# Tuning a minibinder against the relaxosome protein TraY

The starting design is a 76-residue, mostly helical minibinder, and its target is the bacterial relaxosome protein TraY.

Target sequence: MLAIRLPQDIENRLEALAAATGRTKTFYARQAILEHIDNLEDIYLAEQRLADVRAGRSKTMTLEELEQQYGVED

Starting design: SLSEKEILKLIVEVLRVGIGVEKNESFQKLSKIASEEILKEIRRYASIAKVLGGRVRAGEDAEKIYEIVKKVAAEQ

Predicted complex (target, then binder):
Amino acid sequence: MLAIRLPQDIENRLEALAAATGRTKTFYARQAILEHIDNLEDIYLAEQRLADVRAGRSKTMTLEELEQQYGVED
Amino acid sequence: SLSEKEILKLIVEVLRVGIGVEKNESFQKLSKIASEEILKEIRRYASIAKVLGGRVRAGEDAEKIYEIVKKVAAEQ
Repeated sequence: MLAIRLPQDIENRLEALAAATGRTKTFYARQAILEHIDNLEDIYLAEQRLADVRAGRSKTMTLEELEQQYGVED
Repeated sequence: SLSEKEILKLIVEVLRVGIGVEKNESFQKLSKIASEEILKEIRRYASIAKVLGGRVRAGEDAEKIYEIVKKVAAEQ
């Protein structure tokens, strides 16, 4: 179980939204996390890719090169 | 239905956008033919491309993007 404490202004905004819509603060807080966690994971993965490139462990290609390599026309 | 080449072009356009792809026209077209799981992967590669200055990692990541193209084509 996750237990968190938020700044008061965020708590107040969640309370107002919950009251306006008939939902709970928890409903909206949970939804915000679900919608954002993918972005946090993407940032982490992107930083790993950049580190690999900077260290010389990986090469890159342009988007044009990607299109040329895999864009076989029938 | 869209060919693999057409699907690849749409994905490449989304990768050029990088961040905030939800309103992008090519992303919206993909959203009509691809599962939510696939759309999530495309967003991930767009974020990576943004961090890499409009490039993708050669080899494994490029191959994964092509696999996504084939999945979208098969799921139409």

The binder's third helix lies along the target helix that runs from Asp38 to Val53. A short binder strand follows, with Val56 and the nearby loop residue Ala58 making backbone hydrogen bonds to target Met61 and Lys59. The binder's first and fourth helices meet the target's last helix, around Leu63, Leu66 and Tyr70.

Nothing here was measured: every structure and every effect on binding is a model's prediction. Each variant changes one binder residue in the best design so far and is compared with that design.

## Asp61Arg

Asp61, in the binder's fourth helix, forms a salt bridge with target Arg49. Engineered into the starting design, Asp61Arg is predicted to preserve binding. The new arginine finds no lasting partner, while binder Glu4 and Ser47 gain hydrogen bonds to target Tyr70 and Asn39. The salt bridge appears dispensable, but the change brings no gain and is not kept.

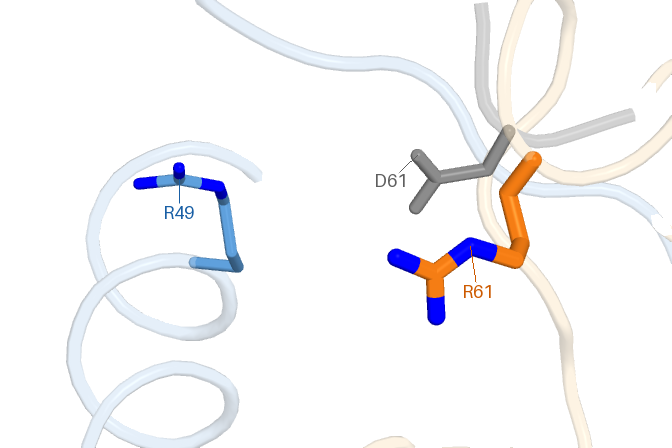
Asp61Arg near target Arg49, with the old side chain in gray, the new one in orange and target residues in blue. Dashes in these pictures mark polar contacts in a single prediction; a bond that most other predictions lack is treated as absent in the text.

## Lys5Phe

Lys5, in the binder's first helix, rests against target Gly71. The Lys5Phe variant's predicted affinity is far lower than the starting design's. The model cannot place this variant with confidence, so its contacts are unknown. A bulky aromatic ring may be a poor fit beside the target's acidic tail.

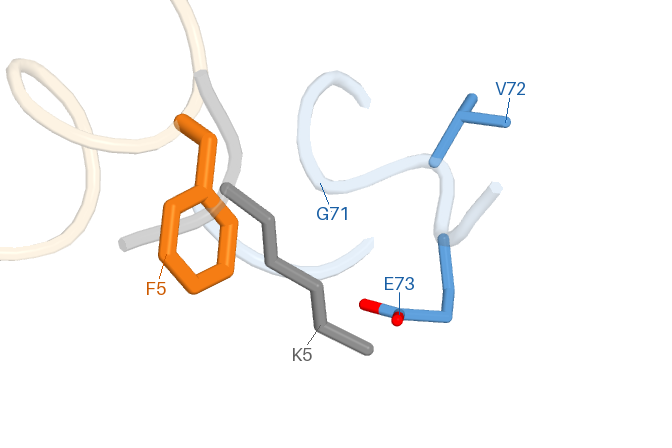
Lys5Phe laid onto the earlier design's pose, with target Gly71, Val72 and Glu73.

## Asp61His

Histidine replaces the binder aspartate that pairs with target Arg49. The modelled grip of the Asp61His variant neither tightens nor loosens appreciably. Like arginine, histidine makes no persistent contact with the target, which again suggests that this position can do without a negative charge. Asp61 stays.

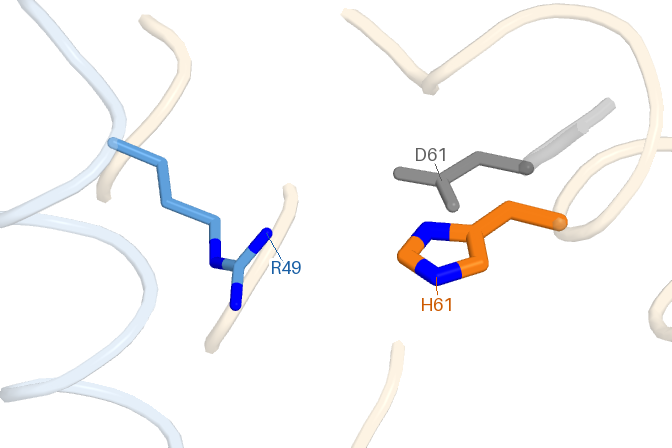
Asp61His beside target Arg49.

## Lys5Glu

This change reverses the charge of the binder residue lying against target Gly71. Put simply, Lys5Glu is expected to make the binder stick less tightly. No reliable pose emerges. Repulsion from target Glu73 and Asp74 is a plausible cause, though it cannot explain the larger loss with uncharged phenylalanine.

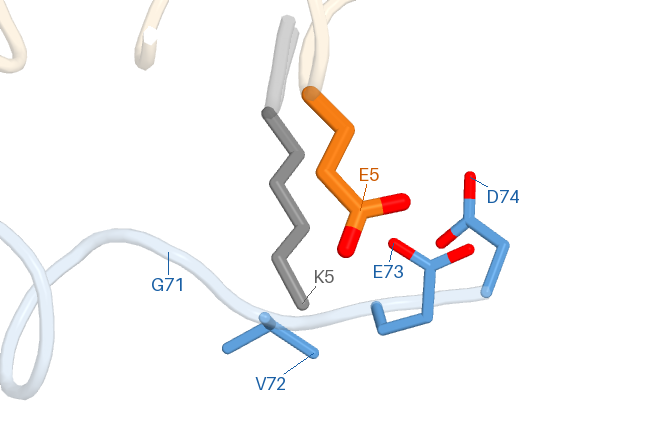
Lys5Glu superimposed on the earlier design's pose, near target Gly71, Val72, Glu73 and Asp74.

## Asp61Trp

The largest side chain takes the place of binder Asp61, the partner of target Arg49. The Asp61Trp change hurts predicted binding, and the complex becomes uncertain. Arginine and histidine also give up the salt bridge without penalty, so the likelier problem is fitting a broad, rigid ring here.

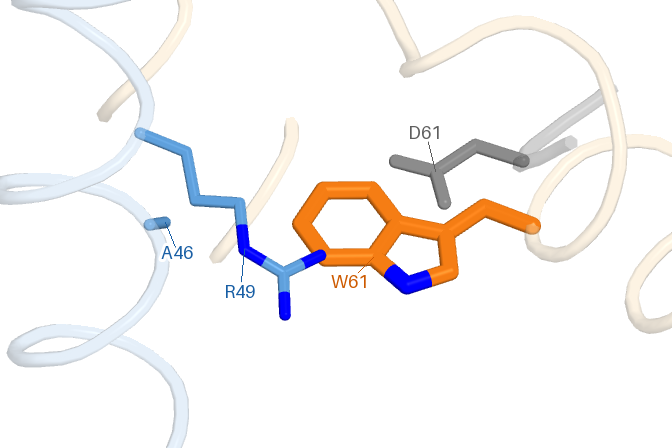
Asp61Trp with target Ala46 and Arg49.

## Arg55Met

Arg55, on the binder's strand, hydrogen-bonds to target Thr60 and lies along Thr60, Met61 and Thr62. Introduced into the starting design, Arg55Met greatly loosens computed binding. There is no trustworthy pose to inspect. Methionine keeps much of arginine's length but none of its polar character, so this threonine-lined surface may prefer a polar neighbor.

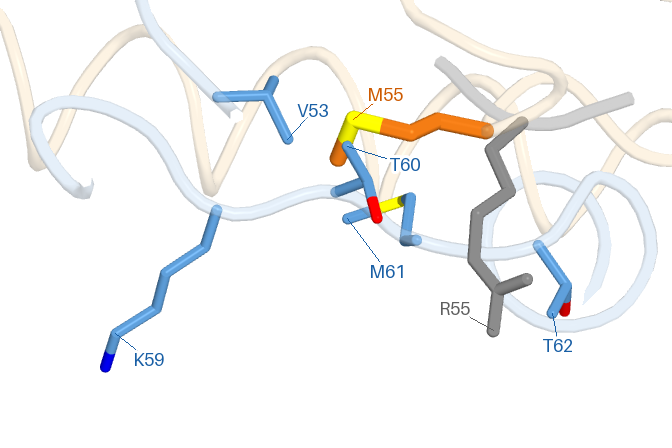
Arg55Met overlaid on the earlier design's pose, with target Val53 and Lys59 through Thr62.

## Arg16Val

Arg16, in the binder's first helix, leans on target Leu63. The Arg16Val variant's affinity is predicted to be much lower, and the model settles on no convincing arrangement. Valine is short, branched and less suited to a helix, so it may both fall short of Leu63 and unsettle the binder. It also removes a positive charge near target Glu64 and Glu67.

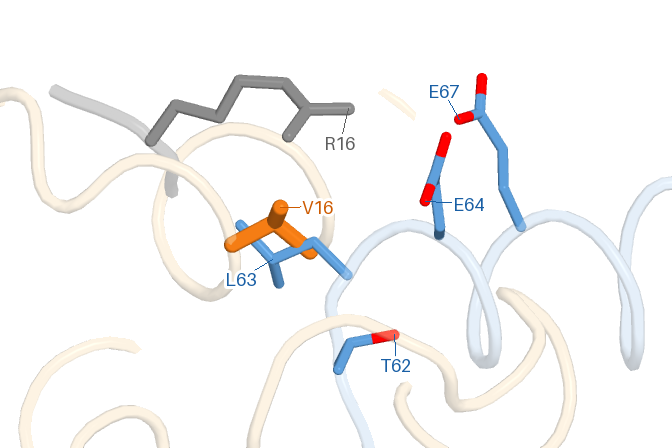
Arg16Val placed on the earlier design's pose, near target Thr62, Leu63, Glu64 and Glu67.

## Lys9Phe

Lys9, also in the binder's first helix, only grazes target Glu67. The predicted grip of the Lys9Phe variant loosens sharply, and its position on the target is unresolved. So faint a contact does not explain so large a loss, although an oily ring is probably a poorer neighbor for glutamate than lysine is.

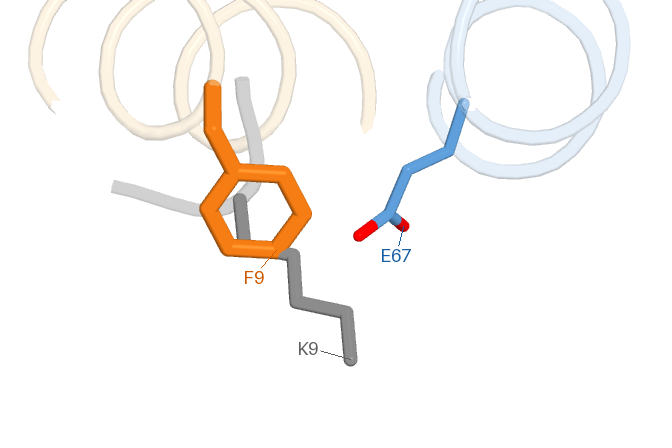
Lys9Phe laid onto the earlier design's pose beside target Glu67.

## Arg44Asn

Arg44, in the binder's third helix, forms salt bridges with target Glu41 and Asp42. In the model, Arg44Asn leaves the binder sticking about as well as before. Asparagine has no consistent target contact, and the salt bridge from binder Lys40 to target Asp38 disappears too. These ion pairs may be worth little because water competes for the charges.

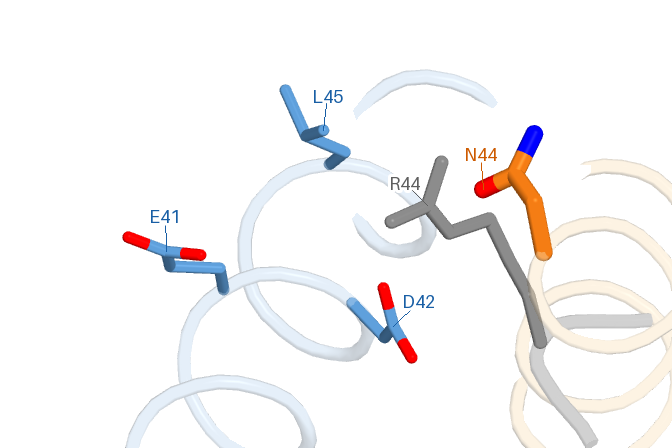
Arg44Asn facing target Glu41, Asp42 and Leu45.

## Arg44Ala

Alanine trims the same binder arginine, paired with target Glu41 and Asp42, down to a methyl group. The Arg44Ala change is predicted to be neutral for binding. Alanine merely brushes Asp42. Losing almost the whole side chain without penalty is good evidence that it carries little of the interface.

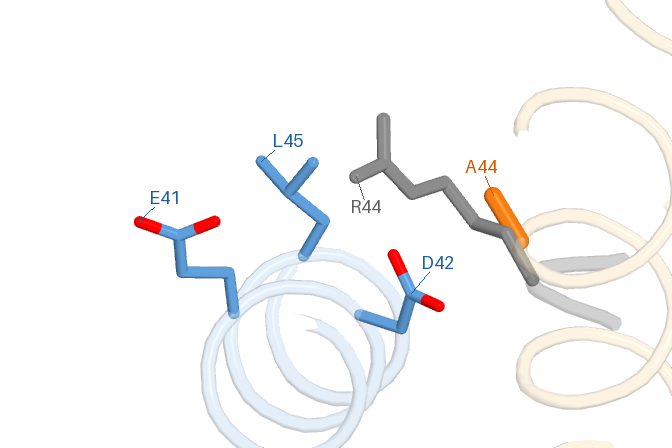
Arg44Ala with target Glu41, Asp42 and Leu45.

## Arg44Lys

Lysine retains the positive charge with which binder Arg44 engages target Glu41 and Asp42. Built into the starting design, Arg44Lys preserves modelled binding. The lysine lies against target Asp42 and Leu45 without forming the salt bridges. Position 44 seems tolerant of both size and charge, and the starting design remains the best design so far.

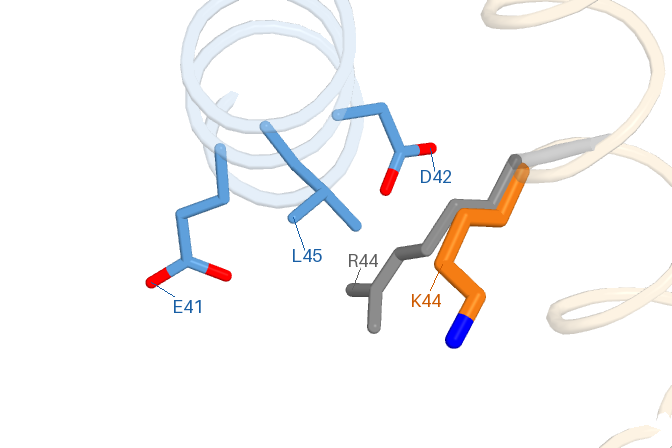
Arg44Lys alongside target Glu41, Asp42 and Leu45.

## Gly54Ala

Gly54 sits in the loop leading into the binder's strand, in light contact with target Thr62 and Leu63. The Gly54Ala variant's computed affinity is lower, and no dependable pose is found. Glycine can adopt backbone angles that other residues resist, so even an added methyl group may distort the turn that presents the strand. Glycine stays.

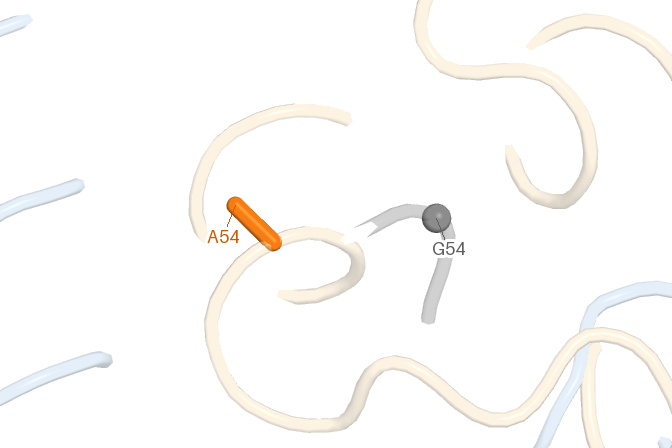
Gly54Ala superimposed on the earlier design's pose, with no target residue close enough to be drawn.

## Ala58Ser

Ala58, just past the binder's strand, makes a backbone hydrogen bond to target Lys59 and touches Lys59 and Thr60. The predicted grip of the Ala58Ser variant tightens. Serine keeps the bond to Lys59 and adds one to the backbone of Thr60. Elsewhere, binder Gly54 gains a backbone bond to target Leu63, while binder Arg57 loses its salt bridge with target Asp52.

A small hydroxyl-bearing side chain can satisfy exposed backbone groups with little added bulk, which probably secures this end of the strand pairing. The variant becomes the best design so far.

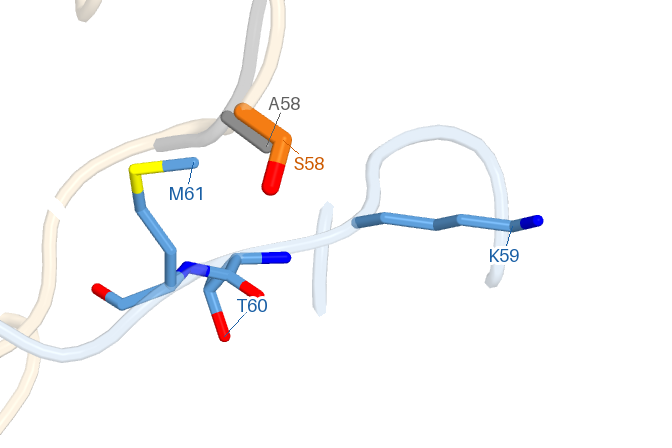
Ala58Ser against target Lys59, Thr60 and Met61.

## Arg16Lys

In the design carrying Ala58Ser, binder Arg16 touches target Leu63 and forms a salt bridge with Glu64. Arg16Lys is predicted to make the binder stick much as before. Lysine only skims Leu63, and the salt bridge is gone, so neither contact looks essential. The contrast with valine suggests that a long, positive, helix-friendly residue is what suits this position. Arg16 is retained.

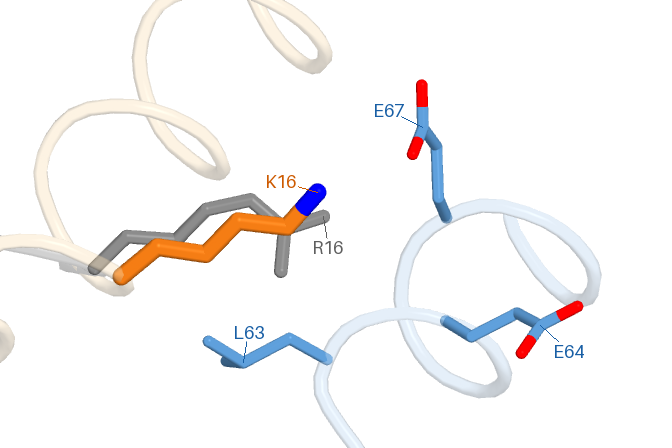
Arg16Lys near target Leu63, Glu64 and Glu67.

## Arg55Asp

Binder Arg55 now hydrogen-bonds to target Thr60, including its backbone, and still lies along Met61 and Thr62. The Arg55Asp change is neutral for predicted binding and is not adopted. Aspartate touches Thr60 and Met61 without those hydrogen bonds, and binder Ser58 shifts its bonding toward the backbone of target Lys59.

Arginine's charge and hydrogen bonds are apparently not required in this design. Polarity may be what separates aspartate from methionine, but methionine was tried before Ala58Ser, and the contacts do not settle the difference.

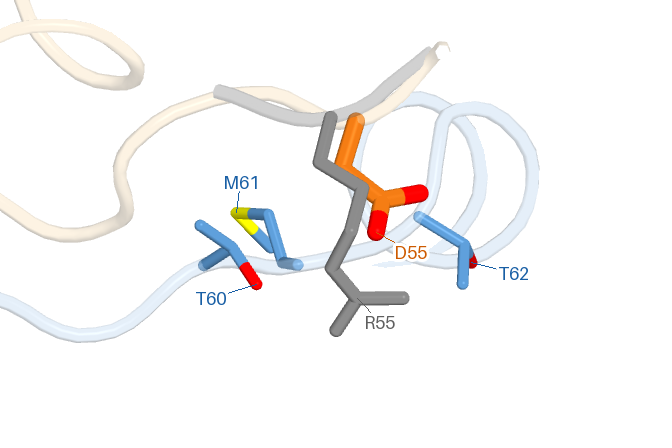
Arg55Asp over target Thr60, Met61 and Thr62.

## Arg57Val

Arg57, on the binder's strand, touches target Arg49 and Ser58, which brings its positive charge close to that of Arg49. Engineered into the best design so far, Arg57Val tightens predicted binding. Valine keeps the contact with Arg49, and binder Val56 and Ala62 regain contact with target Met61 and Tyr70, although the Gly54 backbone bond is lost.

The likely benefit is relief from charge repulsion, helped by valine's natural preference for strands. The change is carried forward, giving Arg57Val/Ala58Ser.

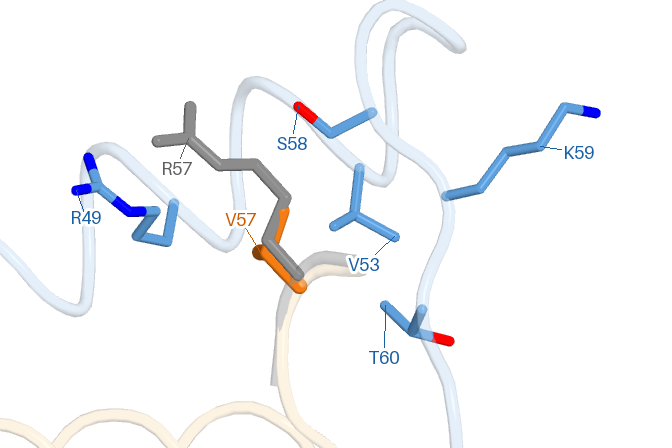
Arg57Val among target Arg49, Val53, Ser58, Lys59 and Thr60.

## Ser47Met

Ser47, in the binder's third helix, now makes only glancing contact with target Asp42 and Ala46. The Ser47Met variant's predicted affinity is higher than that of the best design so far. Methionine settles against target Asp42 and reaches Ile43, and the backbone bond from binder Gly54 to target Leu63 returns.

A flexible nonpolar side chain probably fills space that serine leaves open between the helices, and it is also a better helix former. Ser47Met/Arg57Val/Ala58Ser becomes the best design so far.

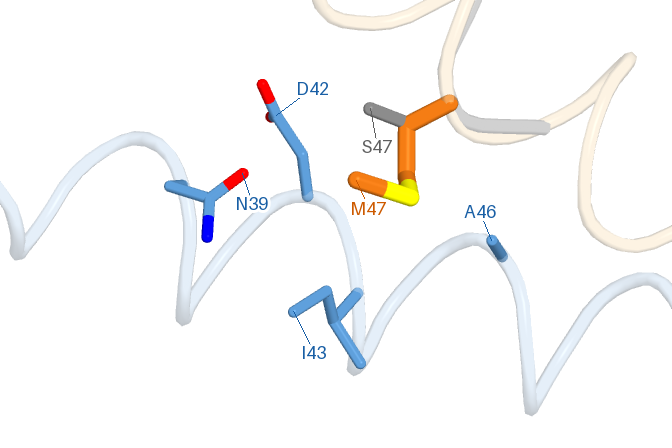
Ser47Met with target Asn39, Asp42, Ile43 and Ala46.

## Lys5Pro

At this stage, binder Lys5 only brushes target Glu73 and Asp74. The computed grip of the Lys5Pro variant is essentially unchanged, and lysine stays. Proline rests against target Gly71, and is probably tolerated because it falls near the start of the helix. A positive charge is therefore not essential in this design. The earlier losses may reflect what phenylalanine and glutamate introduce, though both were tried on the starting design.

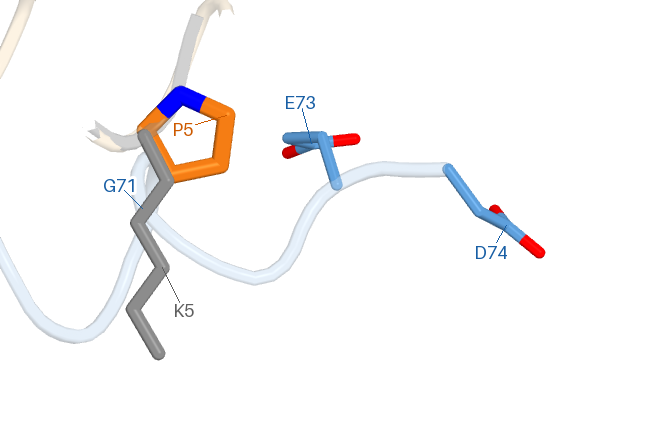
Lys5Pro near target Gly71, Glu73 and Asp74.

## Leu52Phe

Leu52, late in the binder's third helix, sits against target Leu50. Put simply, Leu52Phe is predicted to make the binder stick less tightly. The ring reaches target Arg49 and Val53 as well as Leu50, but binder Ile48 loses contact with target Leu45 and Ala46, and binder Arg44 with Leu45. The larger residue seems to lever the helices apart, gaining contact locally at its neighbors' expense. Leucine stays.

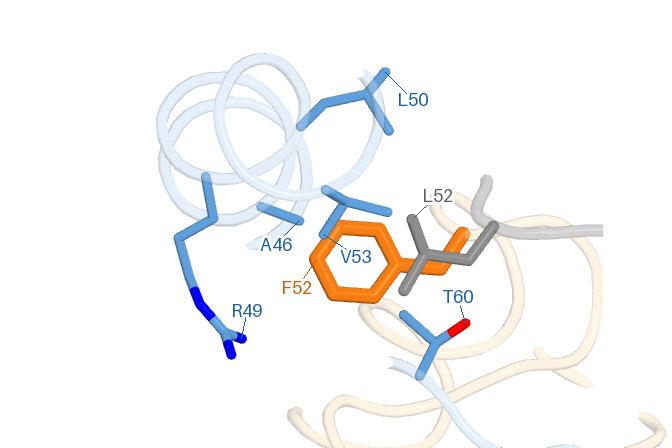
Leu52Phe among target Ala46, Arg49, Leu50, Val53 and Thr60.

## The final design: Ser47Met/Arg57Val/Ala58Ser

The best design overall carries these three changes. It has a confidently modelled interface and is predicted to bind far better than the starting design.

Final sequence: SLSEKEILKLIVEVLRVGIGVEKNESFQKLSKIASEEILKEIRRYAMIAKVLGGRVVSGEDAEKIYEIVKKVAAEQ

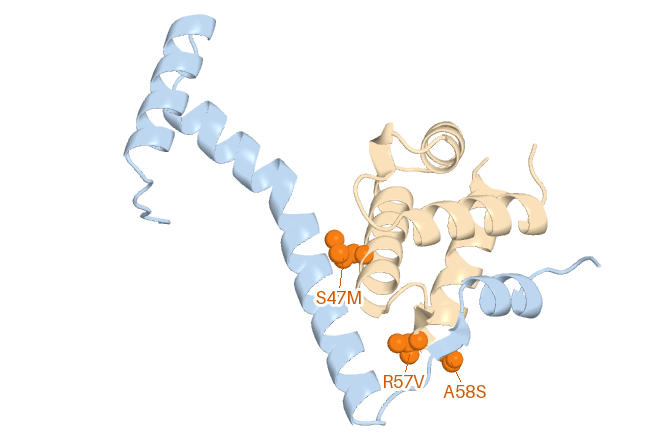
The final complex, with the target in pale blue, the binder in pale orange and the changed side chains as orange spheres.

## What TraY wants from a binder

Along the target's strand, the predictions favor backbone pairing, with binder Gly54, Val56 and Ser58 bonding to target Leu63, Met61 and Lys59. They favor glycine at binder position 54, a polar residue at 55, an uncharged strand former at 57 beside target Arg49, and a small hydrogen-bonding side chain at 58.

Along the adjoining target helix, they favor well-fitted nonpolar residues: binder Met47 against target Asp42 and Ile43, Ile48 and Val51 around Ala46, and Leu52 against Leu50. Binder Leu8, Leu15, Ala62, Ile65 and Tyr66 cover the target's last helix, though these, like Ile48, Val51 and Val56, were never varied. Position 16 does best with a long, positive side chain, whereas the salt bridges from positions 44 and 61 appear optional.

The predictions disfavor bulky aromatic rings at binder positions 5, 9, 52 and 61, glutamate at 5, valine at 16, alanine at 54, methionine at 55, and a positive charge at 57 crowding target Arg49.